Designing a nanobody against a HigA family antitoxin

The target is a HigA family addiction module antitoxin from the Terrabacteria group: MHIAYRLAKEIHIPQSRISDILSGERGITADTAMRFAMYFGTTPQFWLNIQNQYDLDMLKVSGKIVNMSDIRPYNLMQG

The starting nanobody, with residues numbered sequentially, is: DVQLQASGGGSVQAGGSLRLSCVASQNISSALFMGWYRQVPGSQRERVALIGYGNTDYAGSVEGRFTISRDNAKNSIYLQMNNLKPEDSAVYYCRAISGYDYWGQGTQVTVSS

In silico complex, binder last:
């Protein structure tokens, strides 16, 4: 039995959603991260961190960082 | 069918170090995650350390002392165990989720005071 089918039955979300998450077509929400954590015995942060890294990587690949190049760091000590 | 072979267990005194290895029989670079679990007699297997897509997850009791790593070229993961304590004594099992749920045969770790 494929893991996506078994996972769908055990954590009560549609198999198509799991397949989309595993393929990168759909993000991992906090609800899904909690369900994955309960089933696999991880923290929910493990799954959310994977999502965060994916989002940052996609931002870099998209080229949108060029539009941010004029942002200057906040400096609290020079008031 | 993927086979996982765990090794590197042994006996050490408290405060010592061990390094566990788990070698997969097939390419596991696409695994959802891999990791280490441990079991003492009479208890369920418990999570120790997991790795997936460059992210790690540690049980609170081992954080700061254990480090999981992966070498995709060797189809292997490792568990570096430092500052070992008697309560770390267990059989350590390697796990991989890659289409299916795979478990290795385990390797015994014994930490004496």
């Amino acid at each position: 039995m494929h893991i996506a089918y078994r996972l769908a039955k055990e954590i009560h979300i549609p198999q198509s959603r799991i397949s989309d998450i595993l393929s990168g077509e759909r993000g991992i929400t906090a609800d899904t991260a909690m369900r994955f954590a309960m089933y696999f015995g991880t923290t929910p942060q493990f799954w959310l961190n994977i999502q965060n890294q994916y989002d940052l990587d996609m931002l870099k690949v998209s080229g949108k960082i060029v539009n941010m190049s004029d942002i200057r760091p906040y400096n609290l000590m020079q008031g | 069918d993927v086979q996982l072979q765990a090794s590197g267990g042994g006996s050490v005194q408290a405060g010592g170090s061990l390094r566990l290895s788990c070698v997969a029989s097939q390419n596991i670079s696409s695994a959802l995650f891999m990791g280490w679990y441990r079991q003492v007699p009479g208890s369920q297997r418990e999570r120790v350390a997991l790795i997936g897509y460059g992210n790690t997850d540690y049980a609170g009791s081992v954080e700061g002392r254990f480090t999981i790593s992966r070498d995709n070229a060797k189809n292997s993961i490792y568990l570096q165990m430092n500052n070992l304590k008697p309560e770390d004594s267990a059989v350590y099992y390697c796990r991989a989720i890659s289409g299916y749920d795979y478990w290795g045969q385990g390797t015994q770790v014994t930490v004496s005071s």

Every structure and every effect on binding described here is computed, and none is measured.

The first mutant, Leu50Gln/Ile51Phe/Asn55Val/Asp57Leu, is predicted to bind more weakly than the starting design, which remains the template. In the template's CDR2, Leu50 rests on target Thr42 and Phe46, Ile51 grazes Phe46, Asn55 meets target Asn49 and Ile50, and Asp57 hydrogen-bonds to Thr43. The mutant cannot be placed reliably. Its leucine cannot form the aspartate's side-chain hydrogen bonds, and its glutamine brings a polar group toward an aromatic ring, so either could contribute.

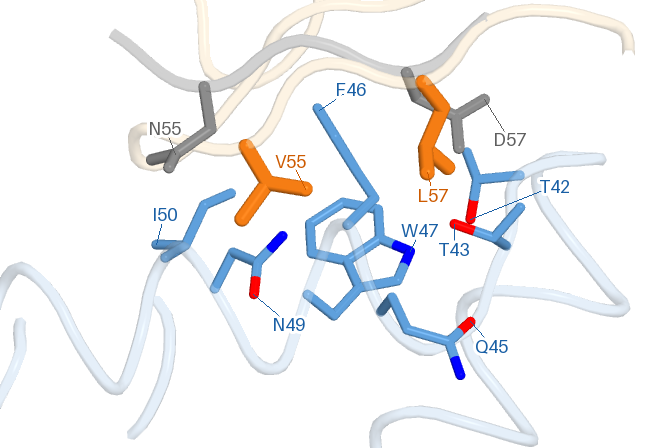
Asp57Leu and Asn55Val are laid onto the template's pose near target Thr43, Phe46, Asn49 and Ile50, with old side chains gray, new ones orange and target residues blue. Dashes in these pictures mark polar contacts in a single prediction; the text goes by what most predictions agree on, which may be fewer bonds.

With Leu32Met/Phe33Tyr/Tyr53Gln/Asp57His, the modelled interface deteriorates. The template's CDR1 sits on a hydrophobic patch of the target, Leu32 against Leu22, Phe40 and Trp47, and Phe33 against Phe40, Phe46 and Trp47. Binder Tyr53 covers target Ile50. No dependable pose emerges for the mutant. A hydroxyl at position 33 may be costly among these rings, but Asp57 is also gone and the effects cannot be separated.

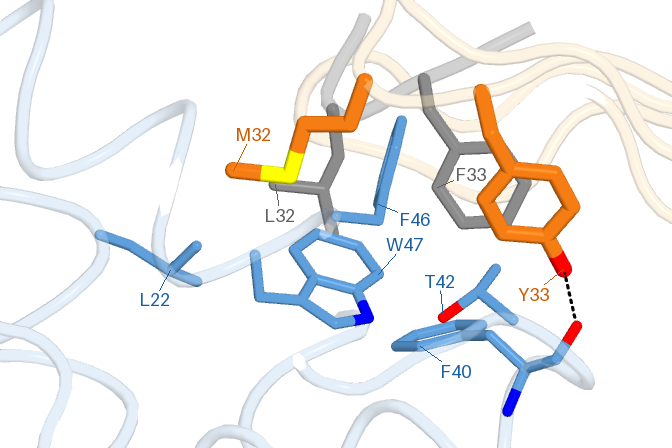
Phe33Tyr and Leu32Met are shown with target Leu22, Phe40, Phe46 and Trp47.

The mutant Asn55His/Ile97Leu/Gly99Thr/Tyr100Gly is predicted to bind much more tightly and becomes the template. Binder His55 lies against target Asn49 and Gln53, where asparagine met Asn49 and Ile50, and its polar ring plausibly suits these amides. In CDR3, Leu97 keeps the isoleucine's contact with target Phe40 and also reaches Ile3. Position 99 gives up a backbone hydrogen bond to Ile3, and position 100 leaves target Met1, while binder Asp101 now rests on Ile3. CDR3 seems to settle differently, but the credit belongs to the whole set.

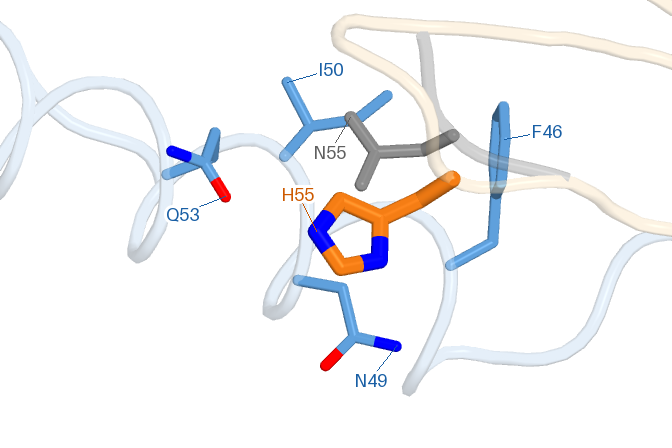
Asn55His is shown with target Asn49, Ile50 and Gln53.

Met34Thr, in CDR1, is predicted to strengthen binding and joins the template. Neither residue keeps steady contact with the target, so direct contacts do not explain the gain. This position usually faces the nanobody's core, and a smaller, branched side chain might alter how the neighbouring Leu32 and Phe33 are presented.

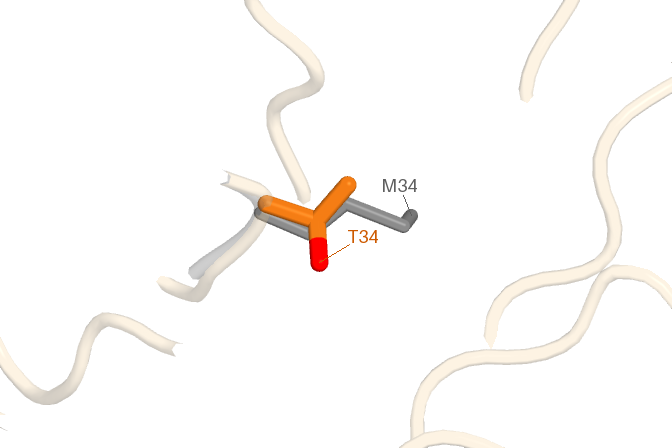
Met34Thr is shown with no target residue near enough to draw.

Next, Ile51Trp/Tyr53Asn/Asp57Thr/Thr99His is predicted to weaken binding. Binder Tyr53 now spans target Ile50, Gln53 and Tyr54. Asparagine adds a hydrogen bond to the Ile50 backbone but no longer reaches Tyr54. Binder Thr57 keeps only target Phe46, losing Thr42 and the bond to the Thr43 backbone. His99 leaves target Ser23, on which Thr99 rests, and Trp51 only skims Phe46, as isoleucine does. The new hydrogen bond apparently does not repay these losses.

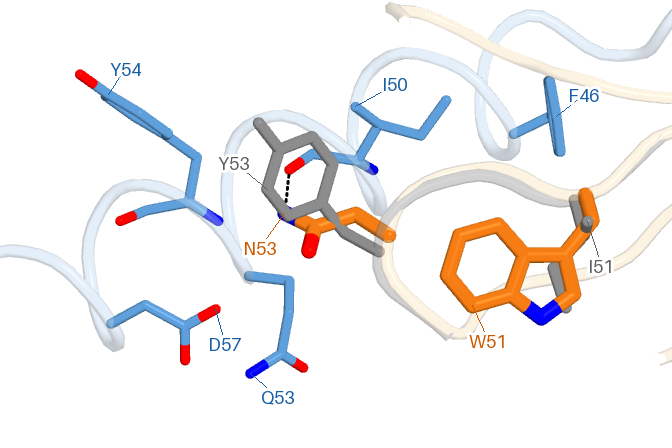
Tyr53Asn and Ile51Trp are shown with target Phe46, Ile50, Gln53 and Tyr54.

For Leu32Ile/Phe33Trp/Tyr53Val/Arg95Trp, predicted binding is far weaker, and no convincing pose is found. In the template, Leu32 and Phe33 both meet target Trp47, while Arg95 in CDR3 only brushes Phe40. All the new residues are hydrophobic, so shape may be the difficulty. Tryptophans could crowd the aromatic patch, and valine has little of the reach of binder Tyr53.

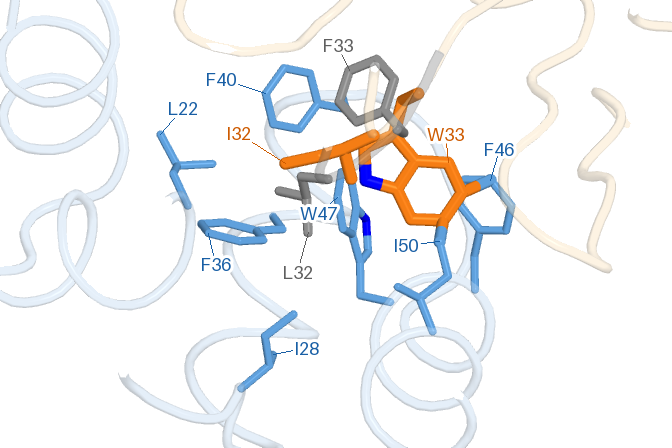
Phe33Trp and Leu32Ile are shown with target Leu22, Phe40, Phe46 and Trp47.

Tyr53Lys/Ser98Leu/Thr99Trp/Gly100Phe makes the modelled interface deteriorate sharply. Yet binder Lys53 forms a salt bridge with target Asp57, Trp99 spreads over target His2, Ser19, Leu22 and Ser23 and bonds to Ile3 through its backbone, and Phe100 reaches Met1 and His2. Leu98, like the serine, makes only glancing contact. Meanwhile position 53 loses target Tyr54, Leu97 loses Leu22, and Asp101 loses Ile3. The bulkier CDR3 may trade well-fitted contacts for peripheral ones, and an exposed salt bridge often earns little in water.

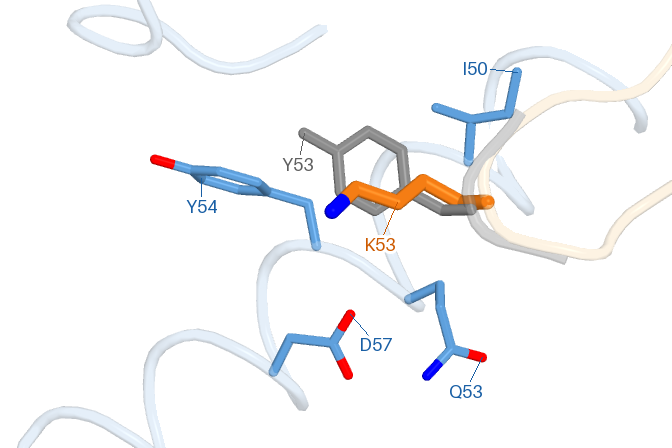
Tyr53Lys is shown with target Ile50, Gln53, Tyr54 and Asp57.

The mutant Ile51Val/Tyr53Asp/Leu97Glu/Gly100Arg is predicted to bind much more weakly. Its pose is too uncertain to read, so we reason from the template, where Ile51 and Gly100 hardly meet the target. Leu97 sits among target Ile3, Leu22 and Phe40, which offer a glutamate no compensation for shedding water. An aspartate at binder position 53 also removes the ring and may be repelled by target Asp57.

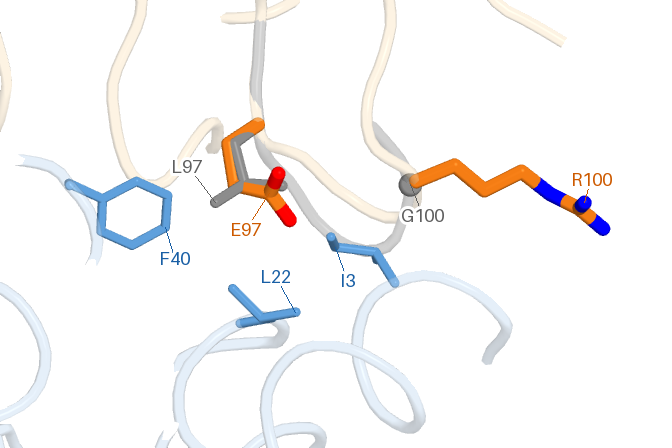
Leu97Glu and Gly100Arg are laid onto the template's pose beside target Ile3, Leu22 and Phe40.

Thr56Leu alone is predicted to weaken binding greatly. Both side chains merely graze target Phe46, so the contacts leave the result unexplained. Threonine may help shape CDR2 between binder His55 and Asp57, both of which lie on the target.

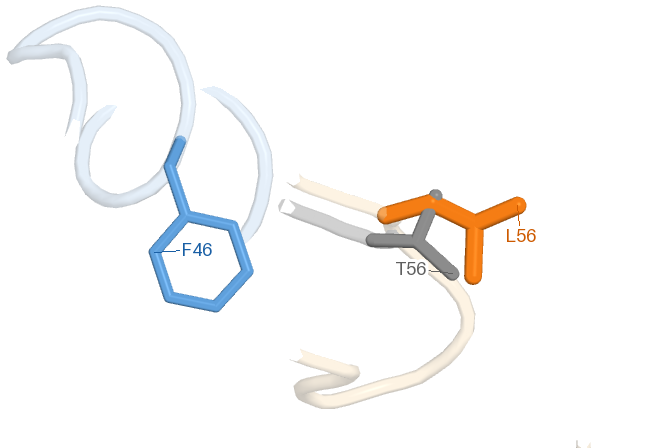
Thr56Leu is shown beside target Phe46.

With Leu50Ala, predicted binding falls steeply. Alanine still touches target Phe46, but a methyl group covers much less of a ring than leucine does. Elsewhere, binder Tyr37 gains a hydrogen bond to the target Phe40 backbone and binder Asp57 gains one to Thr43, while Thr99 leaves Ser23. The nanobody may shift to close the gap, without recovering the lost packing.

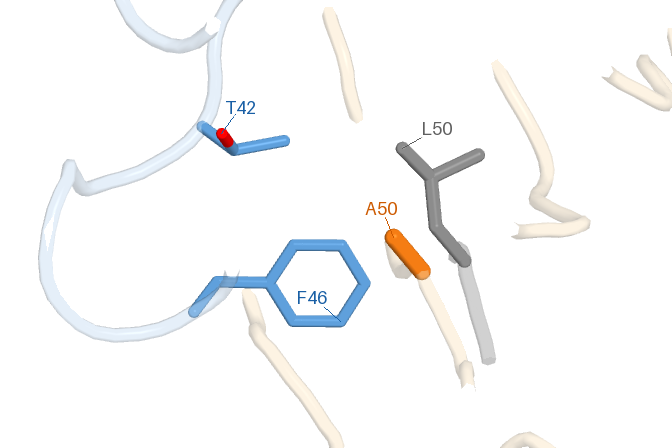
Leu50Ala is shown with target Thr42 and Phe46.

Under Leu50Val, the modelled interface is also much poorer. Valine keeps contact with target Phe46, and hydrogen bonds appear from binder Tyr37 to the Phe40 backbone and from His55 to target Gln53. However, binder Asp57 loses Thr42, Leu97 loses Leu22, and Thr99 loses Ser23. Together with the alanine and glutamine mutants, this suggests that position 50 needs both leucine's length and its nonpolar character.

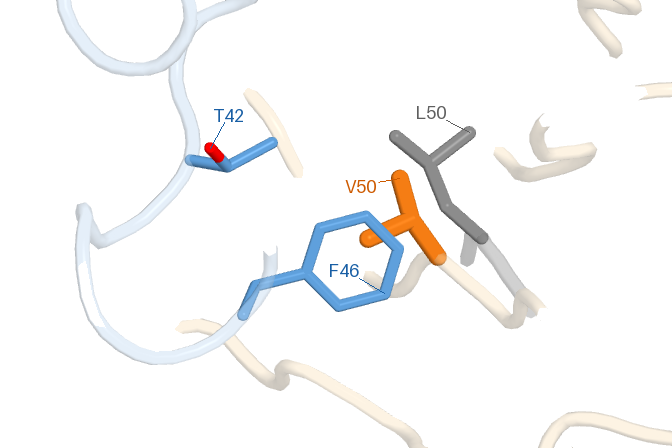
Leu50Val is shown with target Thr42 and Phe46.

Asp57Asn leaves predicted binding essentially unchanged, and the template keeps its aspartate. The similarly shaped asparagine still lies against target Thr42 and Phe46, although the hydrogen bond to the Thr43 backbone disappears. Neither that bond nor the negative charge seems essential, which argues against blaming their loss alone for the earlier results at this position.

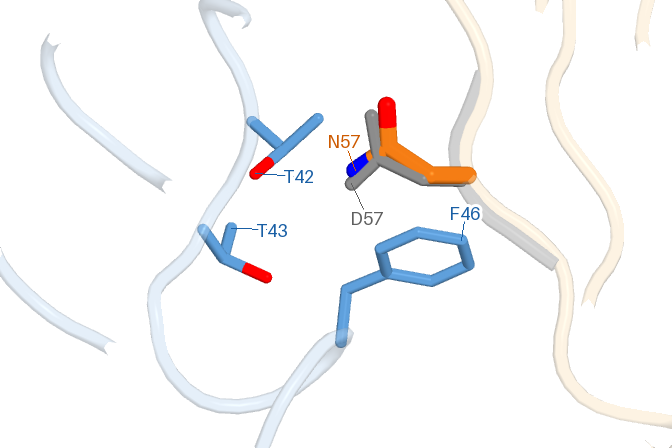
Asp57Asn is shown with target Thr42, Thr43 and Phe46.

Ile51Met/Tyr53His/Asp57Asn/Ser98Tyr is predicted to bind far more weakly. Since Asp57Asn is neutral alone, suspicion falls on the other mutations. Binder His53 retains target Ile50 and Gln53 but falls short of Tyr54. Met51 and Tyr98 only brush target Phe46 and Leu22 respectively, as their predecessors do, and Thr99 slips off Ser23. The smaller ring at position 53 and a disturbed CDR3 are both plausible causes.

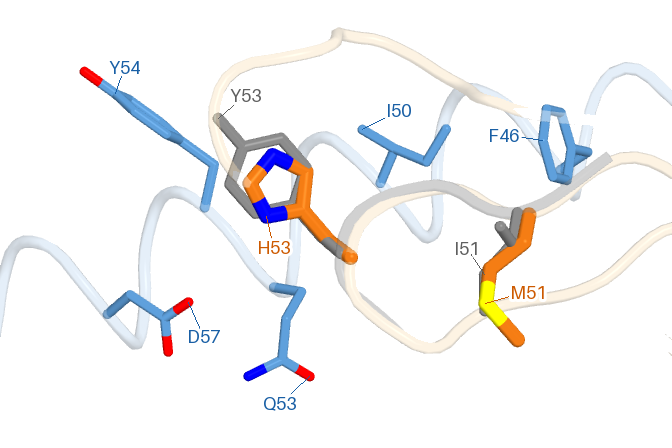
Tyr53His and Ile51Met are shown with target Phe46, Ile50, Gln53 and Tyr54.

The modelled interface deteriorates with Leu32Phe/Phe33Ile/Tyr53Arg/Thr56Asn. Phe32 keeps target Leu22 and Trp47 and extends to Ile21, Ile28 and Phe36, whereas Ile33 holds Phe46 and Trp47 but loses Phe40. Binder Arg53 meets the same residues as the tyrosine, and Asn56 stays marginal. The wider reach at position 32 may be outweighed by removing the ring at 33 or the threonine at 56, though no mutant tests Phe32 alone.

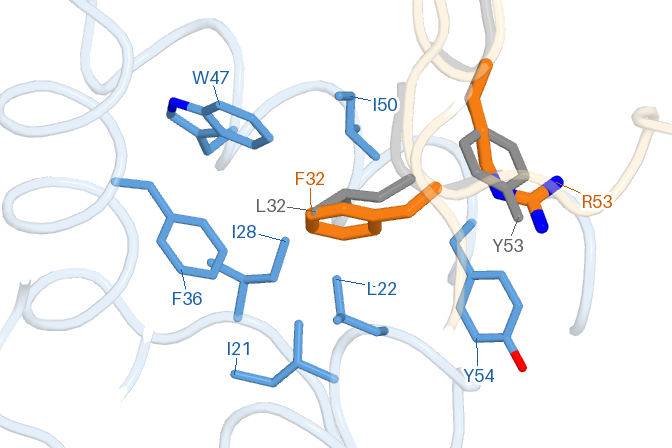
Leu32Phe and Tyr53Arg are shown with target Leu22, Ile28, Phe36, Trp47, Ile50 and Tyr54.

Thr34Met/His55Asn/Ser98Leu/Thr99Pro is predicted to weaken binding severely. It reverses two adopted mutations, including the individually favorable threonine at position 34. Binder Asn55 bonds to the target Asn49 backbone but loses Gln53. Leu98 and Pro99 have no lasting target contact, and Leu97 comes away from Phe40. Proline restricts the backbone and could, with the larger residue beside it, distort CDR3.

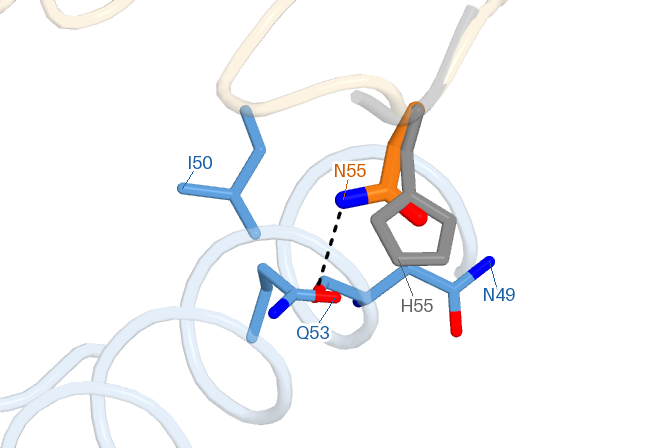
His55Asn is shown with target Asn49, Ile50 and Gln53.

Ser98Val is predicted to bind much more weakly than the template. Valine, like serine, scarcely meets target Leu22, but its neighbours change: Leu97 loses Leu22 and Thr99 loses Ser23, while binder Arg95 settles on Phe40. Mutants carrying leucine or tyrosine here also fare badly, so the small, polar serine probably supports the CDR3 conformation that positions those neighbours.

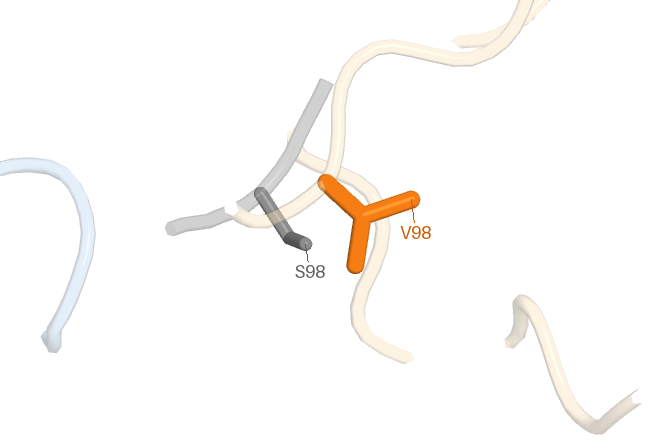
Ser98Val is shown with no target residue close enough to draw.

The best design is therefore the template carrying Met34Thr/Asn55His/Ile97Leu/Gly99Thr/Tyr100Gly. It is predicted to bind much more tightly than the start, with moderate confidence in the modelled interface.

Its sequence is: DVQLQASGGGSVQAGGSLRLSCVASQNISSALFTGWYRQVPGSQRERVALIGYGHTDYAGSVEGRFTISRDNAKNSIYLQMNNLKPEDSAVYYCRALSTGDYWGQGTQVTVSS

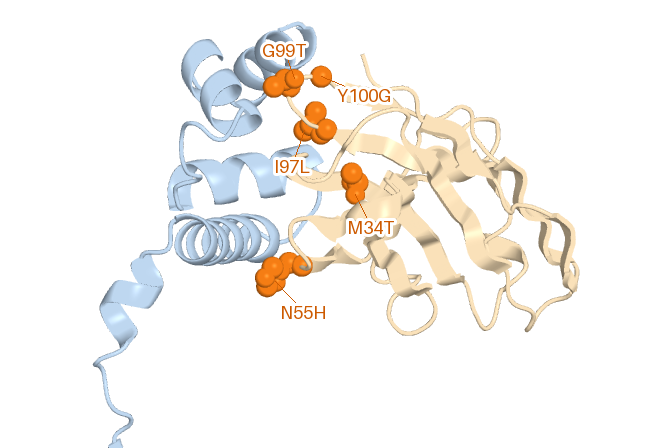
The whole final complex is shown with the target pale blue, the binder pale orange and the side chains that differ from the start as orange spheres.

The predictions favor a binder that covers this target's hydrophobic surface with closely fitting side chains. Binder Leu32 lies on target Leu22 and Trp47, Phe33 on Phe40, Phe46 and Trp47, Leu50 on Phe46, and Leu97 on Ile3, Leu22 and Phe40. The evidence is clearest for leucine at position 50, since the others change only in groups.

Around that centre, the predictions favor tyrosine at binder position 53, spanning target Ile50, Gln53 and Tyr54, and histidine at 55, against Asn49 and Gln53. Aspartate or asparagine serves at 57, beside target Thr42 and Phe46, and framework Arg47 bonds to the target Gly41 backbone. Thr34, Thr56 and Ser98 matter despite little or no contact, probably by shaping the loops, and the compact Thr99 and Gly100 belong to the preferred CDR3.

The models argue against shortening Leu50, placing charge in the hydrophobic patch, putting leucine at 56 and adding bulk at positions 98 to 100. Extra hydrogen bonds or a salt bridge do not rescue predicted binding in mutants that give up existing packing.